# Comparing antibody variants against a bacterial nucleotidyl transferase domain protein

The target is a bacterial polymerase nucleotidyl transferase domain-containing protein.

Target sequence: MLTSFTQGEKMKKTLKQNVLAKLHALKPELAARYRVKGMELFGSVSRDEQHGKSDIDLLVEFSENADMFDLVGLGLFLEERLHRKVDVIPKKALRAELQSAVLAEAIVV

Starting antibody Fv, with heavy (HC) and light (LC) chains each numbered sequentially: VH: QVQLVQSGAEVKKPGASVKVSCKASGYTGKYYYINWVRQAPGQGLEWMGDIAMTFNVKQYDKKFQGRVTMTRDTSISTAYMELSRLRSDDTAVYYCARELAFDIPPDGMDVWGQGTTVTVSS VL: DIQMTQSPSFLSASVGDRVTITCRASQGISSNLAWYQQKPEKAPKRLIYAASILASGVPSRFSGSGSGTEFTLTISSLQPEDFATYYCQQYYNSLHTFGQGTKLEIK

Computed backbone of the complex, before any changes:
């Protein structure tokens, strides 16, 4: 019962909004360190269906010279920064028949 | 370790339908396909189709298009394959097999169910 | 459709022999090929994926090679438990295709 709102109390951001904001802030570093060209958030967080420890699903377009170290490194780096498991899925791994379903819920970072 | 457990053997008459279940136990991975593969007596393996479990996206081989329906219930980690208008040459063992999605490199069908024998006889 | 043709269809060999089974794709599939072993009355078991990567728990006498259209499964020294039927399978496109199989029997 005893919780109240005071004038000036700002609205809390959703997990989705917080994740998007952090990823936006990190974009230059991710491009430089991990050859990231673009990112899209999908999965339960993009749908606001997350529970407390939900993974963050991220569809990532890499530069042509990216390798497995960039993929693994990106995942570990983001887990450290976001304090949640991050599943990094290369956009090129997306089978054609899944493309419309995944992209329909994806949010460009 | 993940295991796929299939429903029991079925005996059917021509013209009937059969629905085979494939239940995953253990950690399945977050994104995976269930493939359906059949094998007629003395014959090789024949891919029928797959279903992407999380996204409910299905693909059927042209040979089975119009007669096969693949469905799933993610709350119990179970995939289903239904084959209608059965003929005697549909007599086979029907396998389900997991394929992890988005792995690099892609890794094929890594876990197989025990098989379900479907016999179609008049 | 991508056709997968195995050669030979039937092979007779002795324990200790080196055995080679080939698989040809009707078009390039990069390294998107798996090899399966199947014993009578049993489900298939994955041996090799990505053309050359040994699956977990598979003995090191099994190896795979190739890319593009030509692929090889090699058993360096046959053991009694290796007498089985072997299948290749492409997964380059979403419509997966198996080879017709190679039955390996004891000579």
């Amino acid at each position: 019962m005893l919780t109240s709102f005071t004038q000036g109390e700002k609205m809390k951001k959703t997990l989705k909004q917080n994740v998007l904001a952090k990823l936006h802030a990190l974009k230059p570093e991710l491009a430089a360190r991990y050859r990231v060209k673009g990112m899209e958030l999908f999965g339960s967080v993009s749908r606001d269906e997350q529970h407390g420890k939900s993974d963050i699903d991220l569809l990532v377009e890499f530069s042509e010279n990216a390798d497995m170290f960039d993929l693994v490194g990106l995942g570990l780096f983001l887990e450290e920064r976001l304090h949640r498991k991050v599943d990094v899925i290369p956009k090129k791994a997306l089978r054609a028949e899944l493309q419309s379903a995944v992209l329909a819920e994806a949010i460009v970072v | 370790q993940v295991q796929l457990v299939q429903s029991g053997a079925e005996v059917k008459k021509p013209g009937a339908s059969v629905k085979v279940s494939c239940k995953a136990s253990g950690y399945t991975g977050k994104y995976y396909y269930i493939n359906w593969v059949r094998q007629a007596p003395g014959q090789g393996l024949e891919w029928m189709g797959d279903i992407a479990m999380t996204f409910n996206v299905k693909q059927y081989d042209k040979k089975f298009q119009g007669r096969v329906t693949m469905t799933r219930d993610t709350s119990i980690s179970t995939a289903y394959m239904e084959l209608s208008r059965l003929r005697s040459d549909d007599t086979a063992v029907y396998y389900c097999a997991r394929e992890l999605a988005f792995d690099i490199p892609p890794d094929g069908m890594d876990v197989w169910g025990q098989g379900t024998t479907v016999t179609v006889s008049s | 459709d991508i056709q997968m043709t195995q050669s030979p269809s039937f092979l007779s060999a002795s324990v200790g022999d080196r055995v080679t089974i080939t698989c040809r794709a009707s078009q390039g599939i990069s390294s998107n090929l798996a090899w399966y072993q199947q014993k009578p009355e049993k489900a298939p078991k994955r041996l090799i994926y990505a053309a050359s990567i040994l699956a977990s728990g598979v003995p090191s006498r099994f190896s795979g090679s190739g890319s593009g259209t030509e692929f090889t499964l090699t058993i360096s020294s046959l053991q009694p438990e290796d007498f089985a039927t072997y299948y290749c399978q492409q997964y380059y496109n979403s419509l997966h295709t198996f080879g017709q199989g190679t039955k390996l029997e004891i000579k």

All structures and outcomes here come from computation, so each verdict reflects a predicted interface and no measured affinity.

## HC F55->Y and HC I104->V

What follows from adding a hydroxyl in CDR-H2 while shortening a CDR-H3 side chain?

Prediction: The variant outperforms the starting design in silico and becomes the baseline. HC Y55 keeps the phenylalanine's contacts with target L98, A101 and V102, but leaves target F42 and hydrogen-bonds to target E105. HC V104 stays against target P90 and loses target M68. The new hydrogen bond may help, although this comparison cannot separate the replacements.

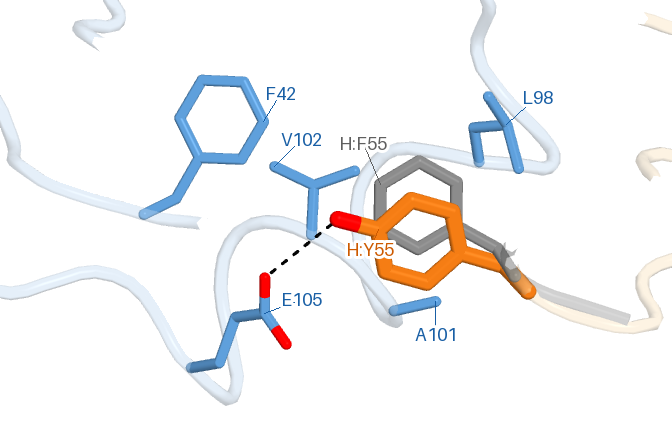
HC F55->Y, with the old side chain gray, the new one orange, and target F42, L98, A101, V102 and E105 blue. The close-ups each come from a single predicted structure, whose polar contacts are dashed; a bond that most other predictions lack is treated as absent in the text.

## LC S94->Y

How does a large aromatic residue compare with this CDR-L3 serine?

Prediction: It underperforms in silico, and serine stays. LC S94 hydrogen-bonds to target E97, whereas tyrosine only rests against it. HC Y33 gains a hydrogen bond to that glutamate, but LC H96 loses its bond to target R95. The ring's bulk may disturb this polar patch.

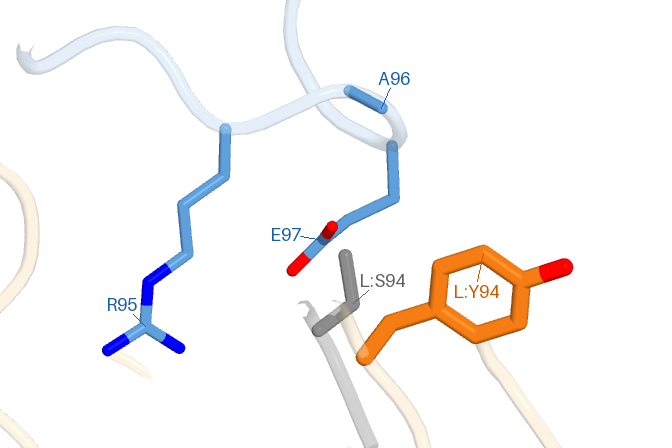
LC S94->Y beside target R95, A96 and E97.

## HC Y31->F

Does removing this CDR-H1 hydroxyl matter?

Prediction: The variant roughly matches the baseline in silico and is not adopted. Phenylalanine loses the hydrogen bond to target D57, still lies against target F42 and D57, and adds target I89. Either the ring supplies most of what matters here, or the added nonpolar contact offsets the lost bond.

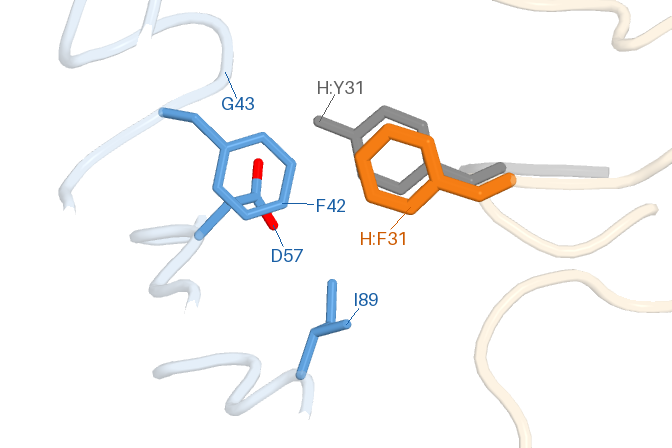
HC Y31->F with target F42, G43, D57 and I89.

## HC F102->S

What happens when a small polar residue replaces this CDR-H3 ring?

Prediction: Serine underperforms in silico, so the baseline holds. HC F102 sits against a hydrophobic patch formed by target F42, I89, L94 and L98, of which serine reaches only I89. HC Y33 also loses its hydrogen bond to target R95. Leaving the greasy patch poorly covered is the likely cost.

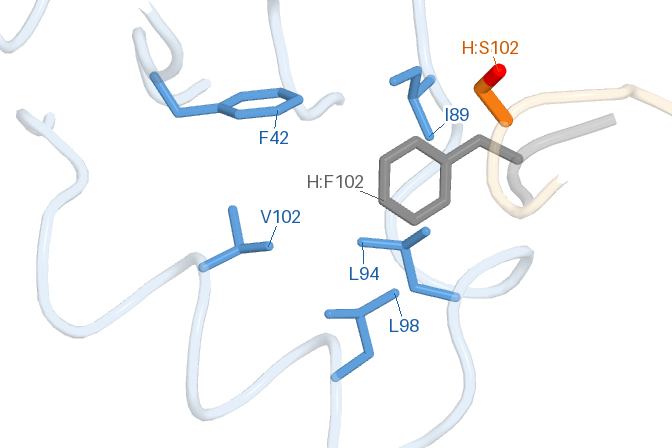
HC F102->S among target F42, I89, L94, L98 and V102.

## LC S94->G

How does the design fare with no side chain at this position?

Prediction: Glycine ranks about level with the baseline in silico, and serine is retained. The hydrogen bond to target E97 disappears, leaving only a glancing contact with target R95, and LC H96 loses its bond to that arginine. Neither bond appears essential, which points toward bulk as the earlier tyrosine's problem.

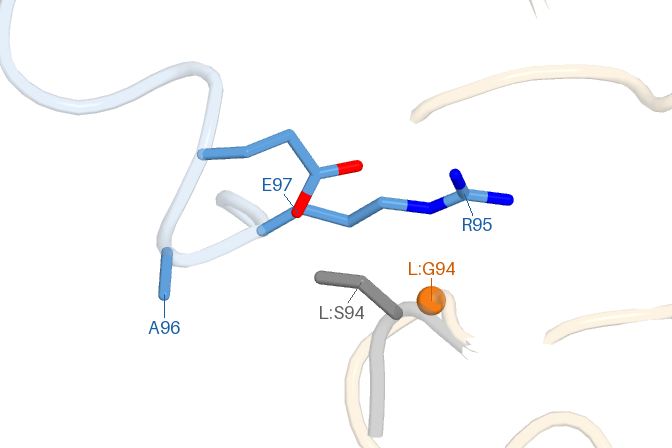
LC S94->G near target R95, A96 and E97.

## HC V57->F and LC S94->M

What is the effect of larger hydrophobic residues at both positions?

Prediction: This pair underperforms by a wide margin in silico and is dropped. In the baseline, HC V57 touches target E97 and L98, while LC S94 hydrogen-bonds to the same glutamate. The variant cannot be placed reliably on the target, so its contacts are unknown. Crowding around target E97 is plausible, but neither replacement can be singled out.

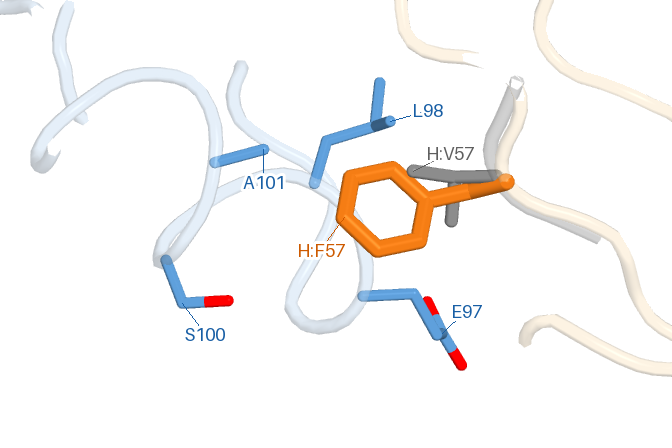
HC V57->F with target E97, L98, S100 and A101.

## HC Y33->M and HC F102->I

How do nonaromatic hydrophobic side chains compare with these rings?

Prediction: Together they underperform in silico, and both rings remain. HC M33 still touches target R95 but lacks the tyrosine's hydrogen bond to it and its contact with target L98. HC I102 keeps target F42, I89 and L94, yet also loses L98. Reduced coverage of that leucine may explain the result, though each replacement's share is unknown.

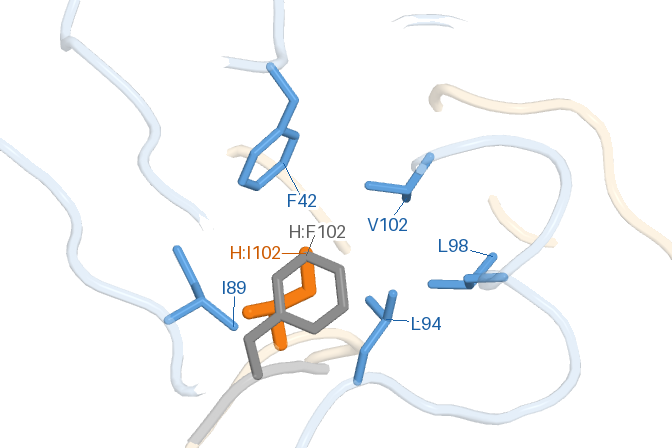
HC F102->I among target F42, I89, L94, L98 and V102.

## HC Y33->L and HC Q59->G

What comes of pairing leucine in CDR-H1 with glycine in CDR-H2?

Prediction: The result is about even in silico, leaving the baseline unchanged. HC L33 keeps contact with target R95 but gives up the hydrogen bond and the contact with target L98. HC G59 loses the glutamine's contact with target E97, and the salt bridge from HC D50 to target R95 also goes. The contacts do not explain this tolerance, but neither original side chain seems indispensable.

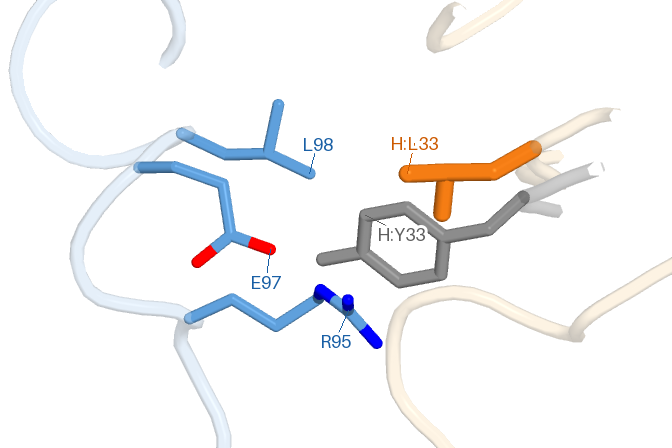
HC Y33->L beside target R95, E97 and L98.

## LC H96->R

What does arginine do in place of this CDR-L3 histidine?

Prediction: It outperforms the baseline in silico and is carried forward. Histidine's hydrogen bond to target R95 gives way to a positive charge near that arginine, normally an unfavorable arrangement, and HC D50 loses its salt bridge there. However, HC Y33 switches its hydrogen bond from target R95 to E97, and both it and LC S94 settle against the glutamate. Closer engagement of target E97 may outweigh the repulsion.

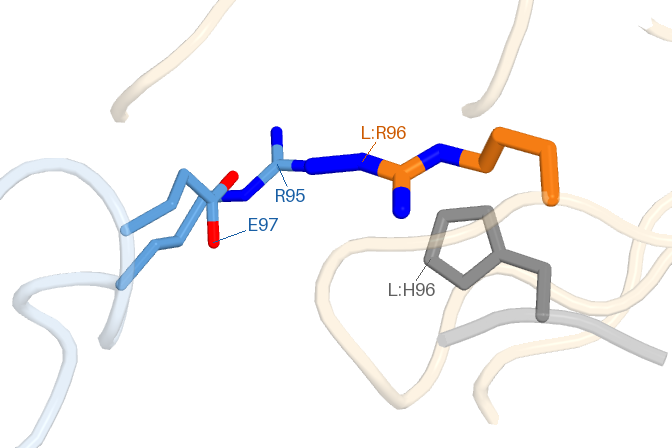
LC H96->R with target R95 and E97.

## LC S94->D

How does a negative charge fare at this position?

Prediction: Aspartate underperforms heavily in silico and is rejected. Serine lies against target E97, while aspartate touches both target R95 and E97, bringing its carboxylate near the glutamate's. HC Y33 also loses its hold on target E97 and L98. Charge repulsion probably disrupts the patch, despite a restored salt bridge between HC D50 and target R95.

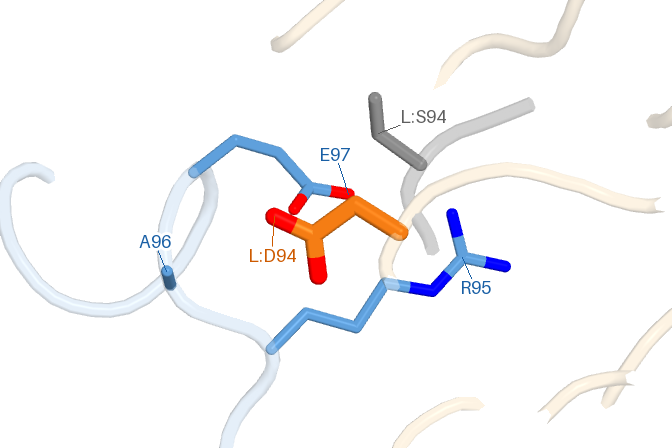
LC S94->D near target R95, A96 and E97.

## HC Y33->Q and HC A52->M

What if the CDR-H1 ring becomes an amide while a CDR-H2 alanine grows?

Prediction: In silico the combination underperforms, so neither replacement is kept. HC Y33 contacts target R95, E97 and L98 and hydrogen-bonds to E97, whereas glutamine only grazes R95. HC M52 makes fuller contact with target L98 than alanine does. That gain may fail to cover the loss of the ring, or methionine may carry its own cost.

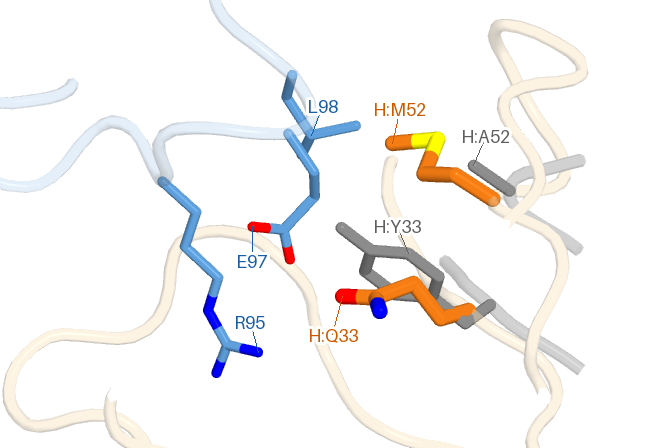
HC Y33->Q and HC A52->M with target R95, E97 and L98.

## HC Y55->F

Does returning this position to phenylalanine change the ranking?

Prediction: The two rings perform similarly in silico, and tyrosine stays. Phenylalanine loses target E105 and its hydrogen bond, keeps target A101 and V102, and picks up target L98. The hydroxyl therefore looks optional. This raises the possibility that HC I104->V contributed to the first variant's gain, although the surrounding sequence now differs.

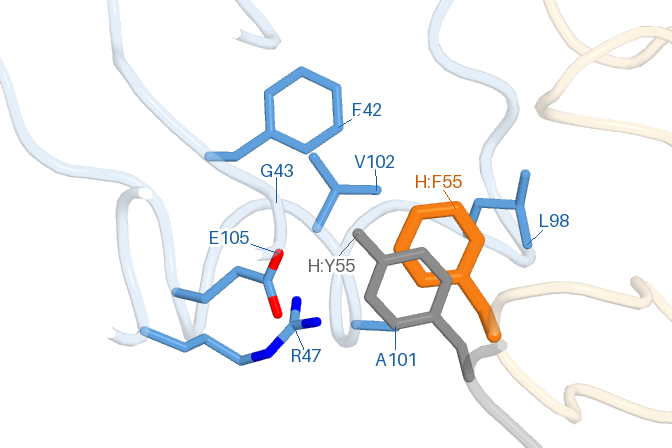
HC Y55->F with target residues including F42, L98, A101, V102 and E105.

## HC Q59->R and HC A101->D

What results from adding a positive charge in CDR-H2 and a negative one in CDR-H3?

Prediction: The variant underperforms in silico and is set aside. The original residues make only faint contact with the target. HC R59 forms a salt bridge with target E97, and HC D101 forms one with target R95. Yet HC R59 also approaches the like-charged R95, while HC Y33 and LC S94 lose close packing against target E97. Repulsion and the cost of stripping water from charged groups may exceed what the bridges return.

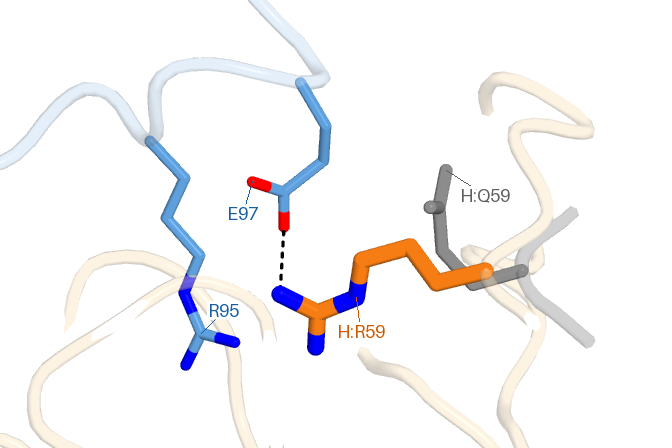
HC Q59->R beside target R95 and E97.

## HC D107->S and LC N93->S

What do serines at these CDR-H3 and CDR-L3 positions do?

Prediction: The pair outperforms in silico, and both enter the baseline. Neither original residue contacts the target consistently, and nor does HC S107. LC S93 and LC Y91 gain backbone hydrogen bonds to target R95, which loses its salt bridge with HC E99. Target E97 gains a hydrogen bond from LC S94 and a salt bridge from LC R96. The loops may be settling into a better fit, but neither replacement is tested alone.

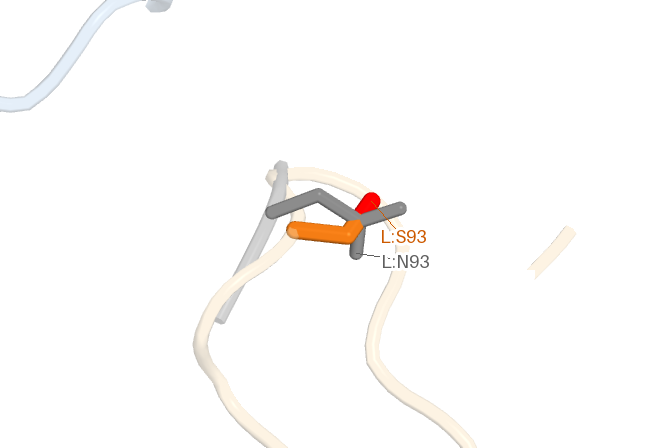
LC N93->S, with no target residue near enough to be drawn.

## HC V57->H and HC A101->Y

How do rings compare with these small nonpolar side chains?

Prediction: They underperform in silico, and the baseline stands. HC H57 adds target E97 to valine's contact with target L98, and HC Y101 lies firmly against target R95 and L98, which alanine only brushes. Elsewhere, HC K30 loses its salt bridges to target D55 and D87. The added bulk may shift the antibody away from that acidic cluster.

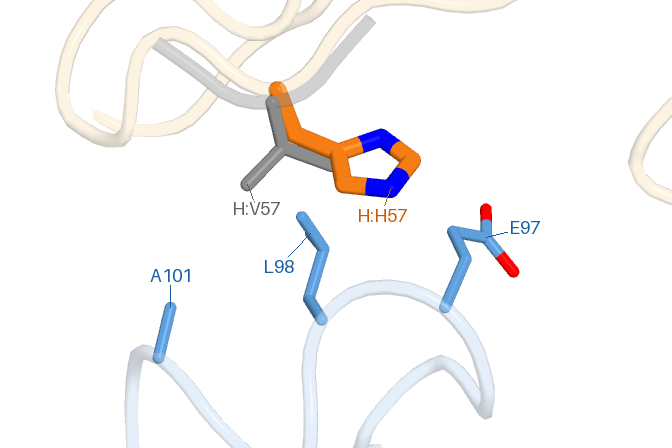
HC V57->H with target E97, L98 and A101.

## HC Y31->D and HC Y55->M

What happens when these tyrosines become aspartate and methionine?

Prediction: This variant underperforms in silico and is not kept. HC D31 loses the ring's contacts with target F42 and D57, including the hydrogen bond, and places a negative charge near D57. HC K30 loses its salt bridge to that same aspartate. HC M55 keeps target A101 and V102 while trading E105 for F42. Since losing target E105 is tolerated with HC F55, repulsion at HC D31 is the likelier cause, though it is not isolated.

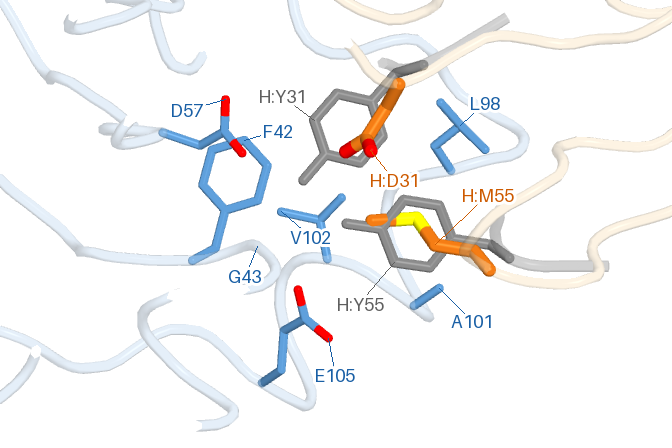
HC Y31->D and HC Y55->M with target residues including F42, D57, A101, V102 and E105.

## The resulting design and what the target wants

The best design carries HC F55->Y, HC I104->V, HC D107->S, LC N93->S and LC H96->R. It far outperforms the start in silico, and its interface is predicted with confidence.

Final sequence: VH: QVQLVQSGAEVKKPGASVKVSCKASGYTGKYYYINWVRQAPGQGLEWMGDIAMTYNVKQYDKKFQGRVTMTRDTSISTAYMELSRLRSDDTAVYYCARELAFDVPPSGMDVWGQGTTVTVSS VL: DIQMTQSPSFLSASVGDRVTITCRASQGISSNLAWYQQKPEKAPKRLIYAASILASGVPSRFSGSGSGTEFTLTISSLQPEDFATYYCQQYYSSLRTFGQGTKLEIK

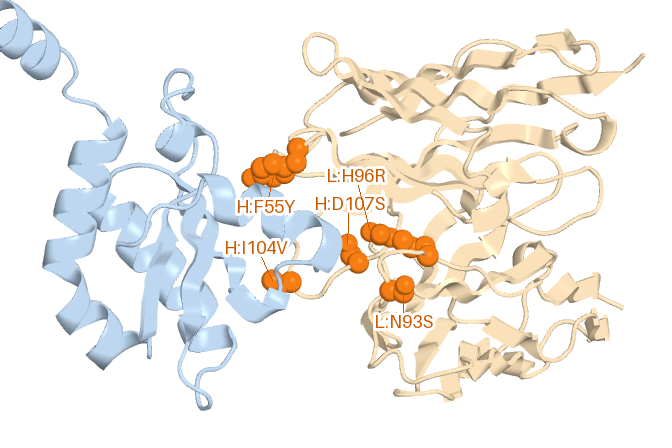
The final complex, with the target pale blue, the binder pale orange and side chains that differ from the start as orange spheres.

The predictions favor aromatic coverage of the target's hydrophobic surface: phenylalanine at HC 102 against target F42, I89, L94 and L98, and tyrosine or phenylalanine at HC 31 and HC 55. Beside it, the positive HC K30 pairs with target D55, D57 and D87, although this lysine is never itself varied.

Around target R95 and E97, they favor arginine at LC 96, a small uncharged residue at LC 94, and serines together at LC 93 and HC 107. Tyrosine suits HC 33, with leucine tolerated in one paired variant.

They disfavor bulk or negative charge at LC 94 and a small polar residue at HC 102. Paired replacements also suggest avoiding rings at HC 57 and an acid at HC 31. Extra salt bridges do not guarantee stronger predicted binding, so judge each new contact alongside those it displaces.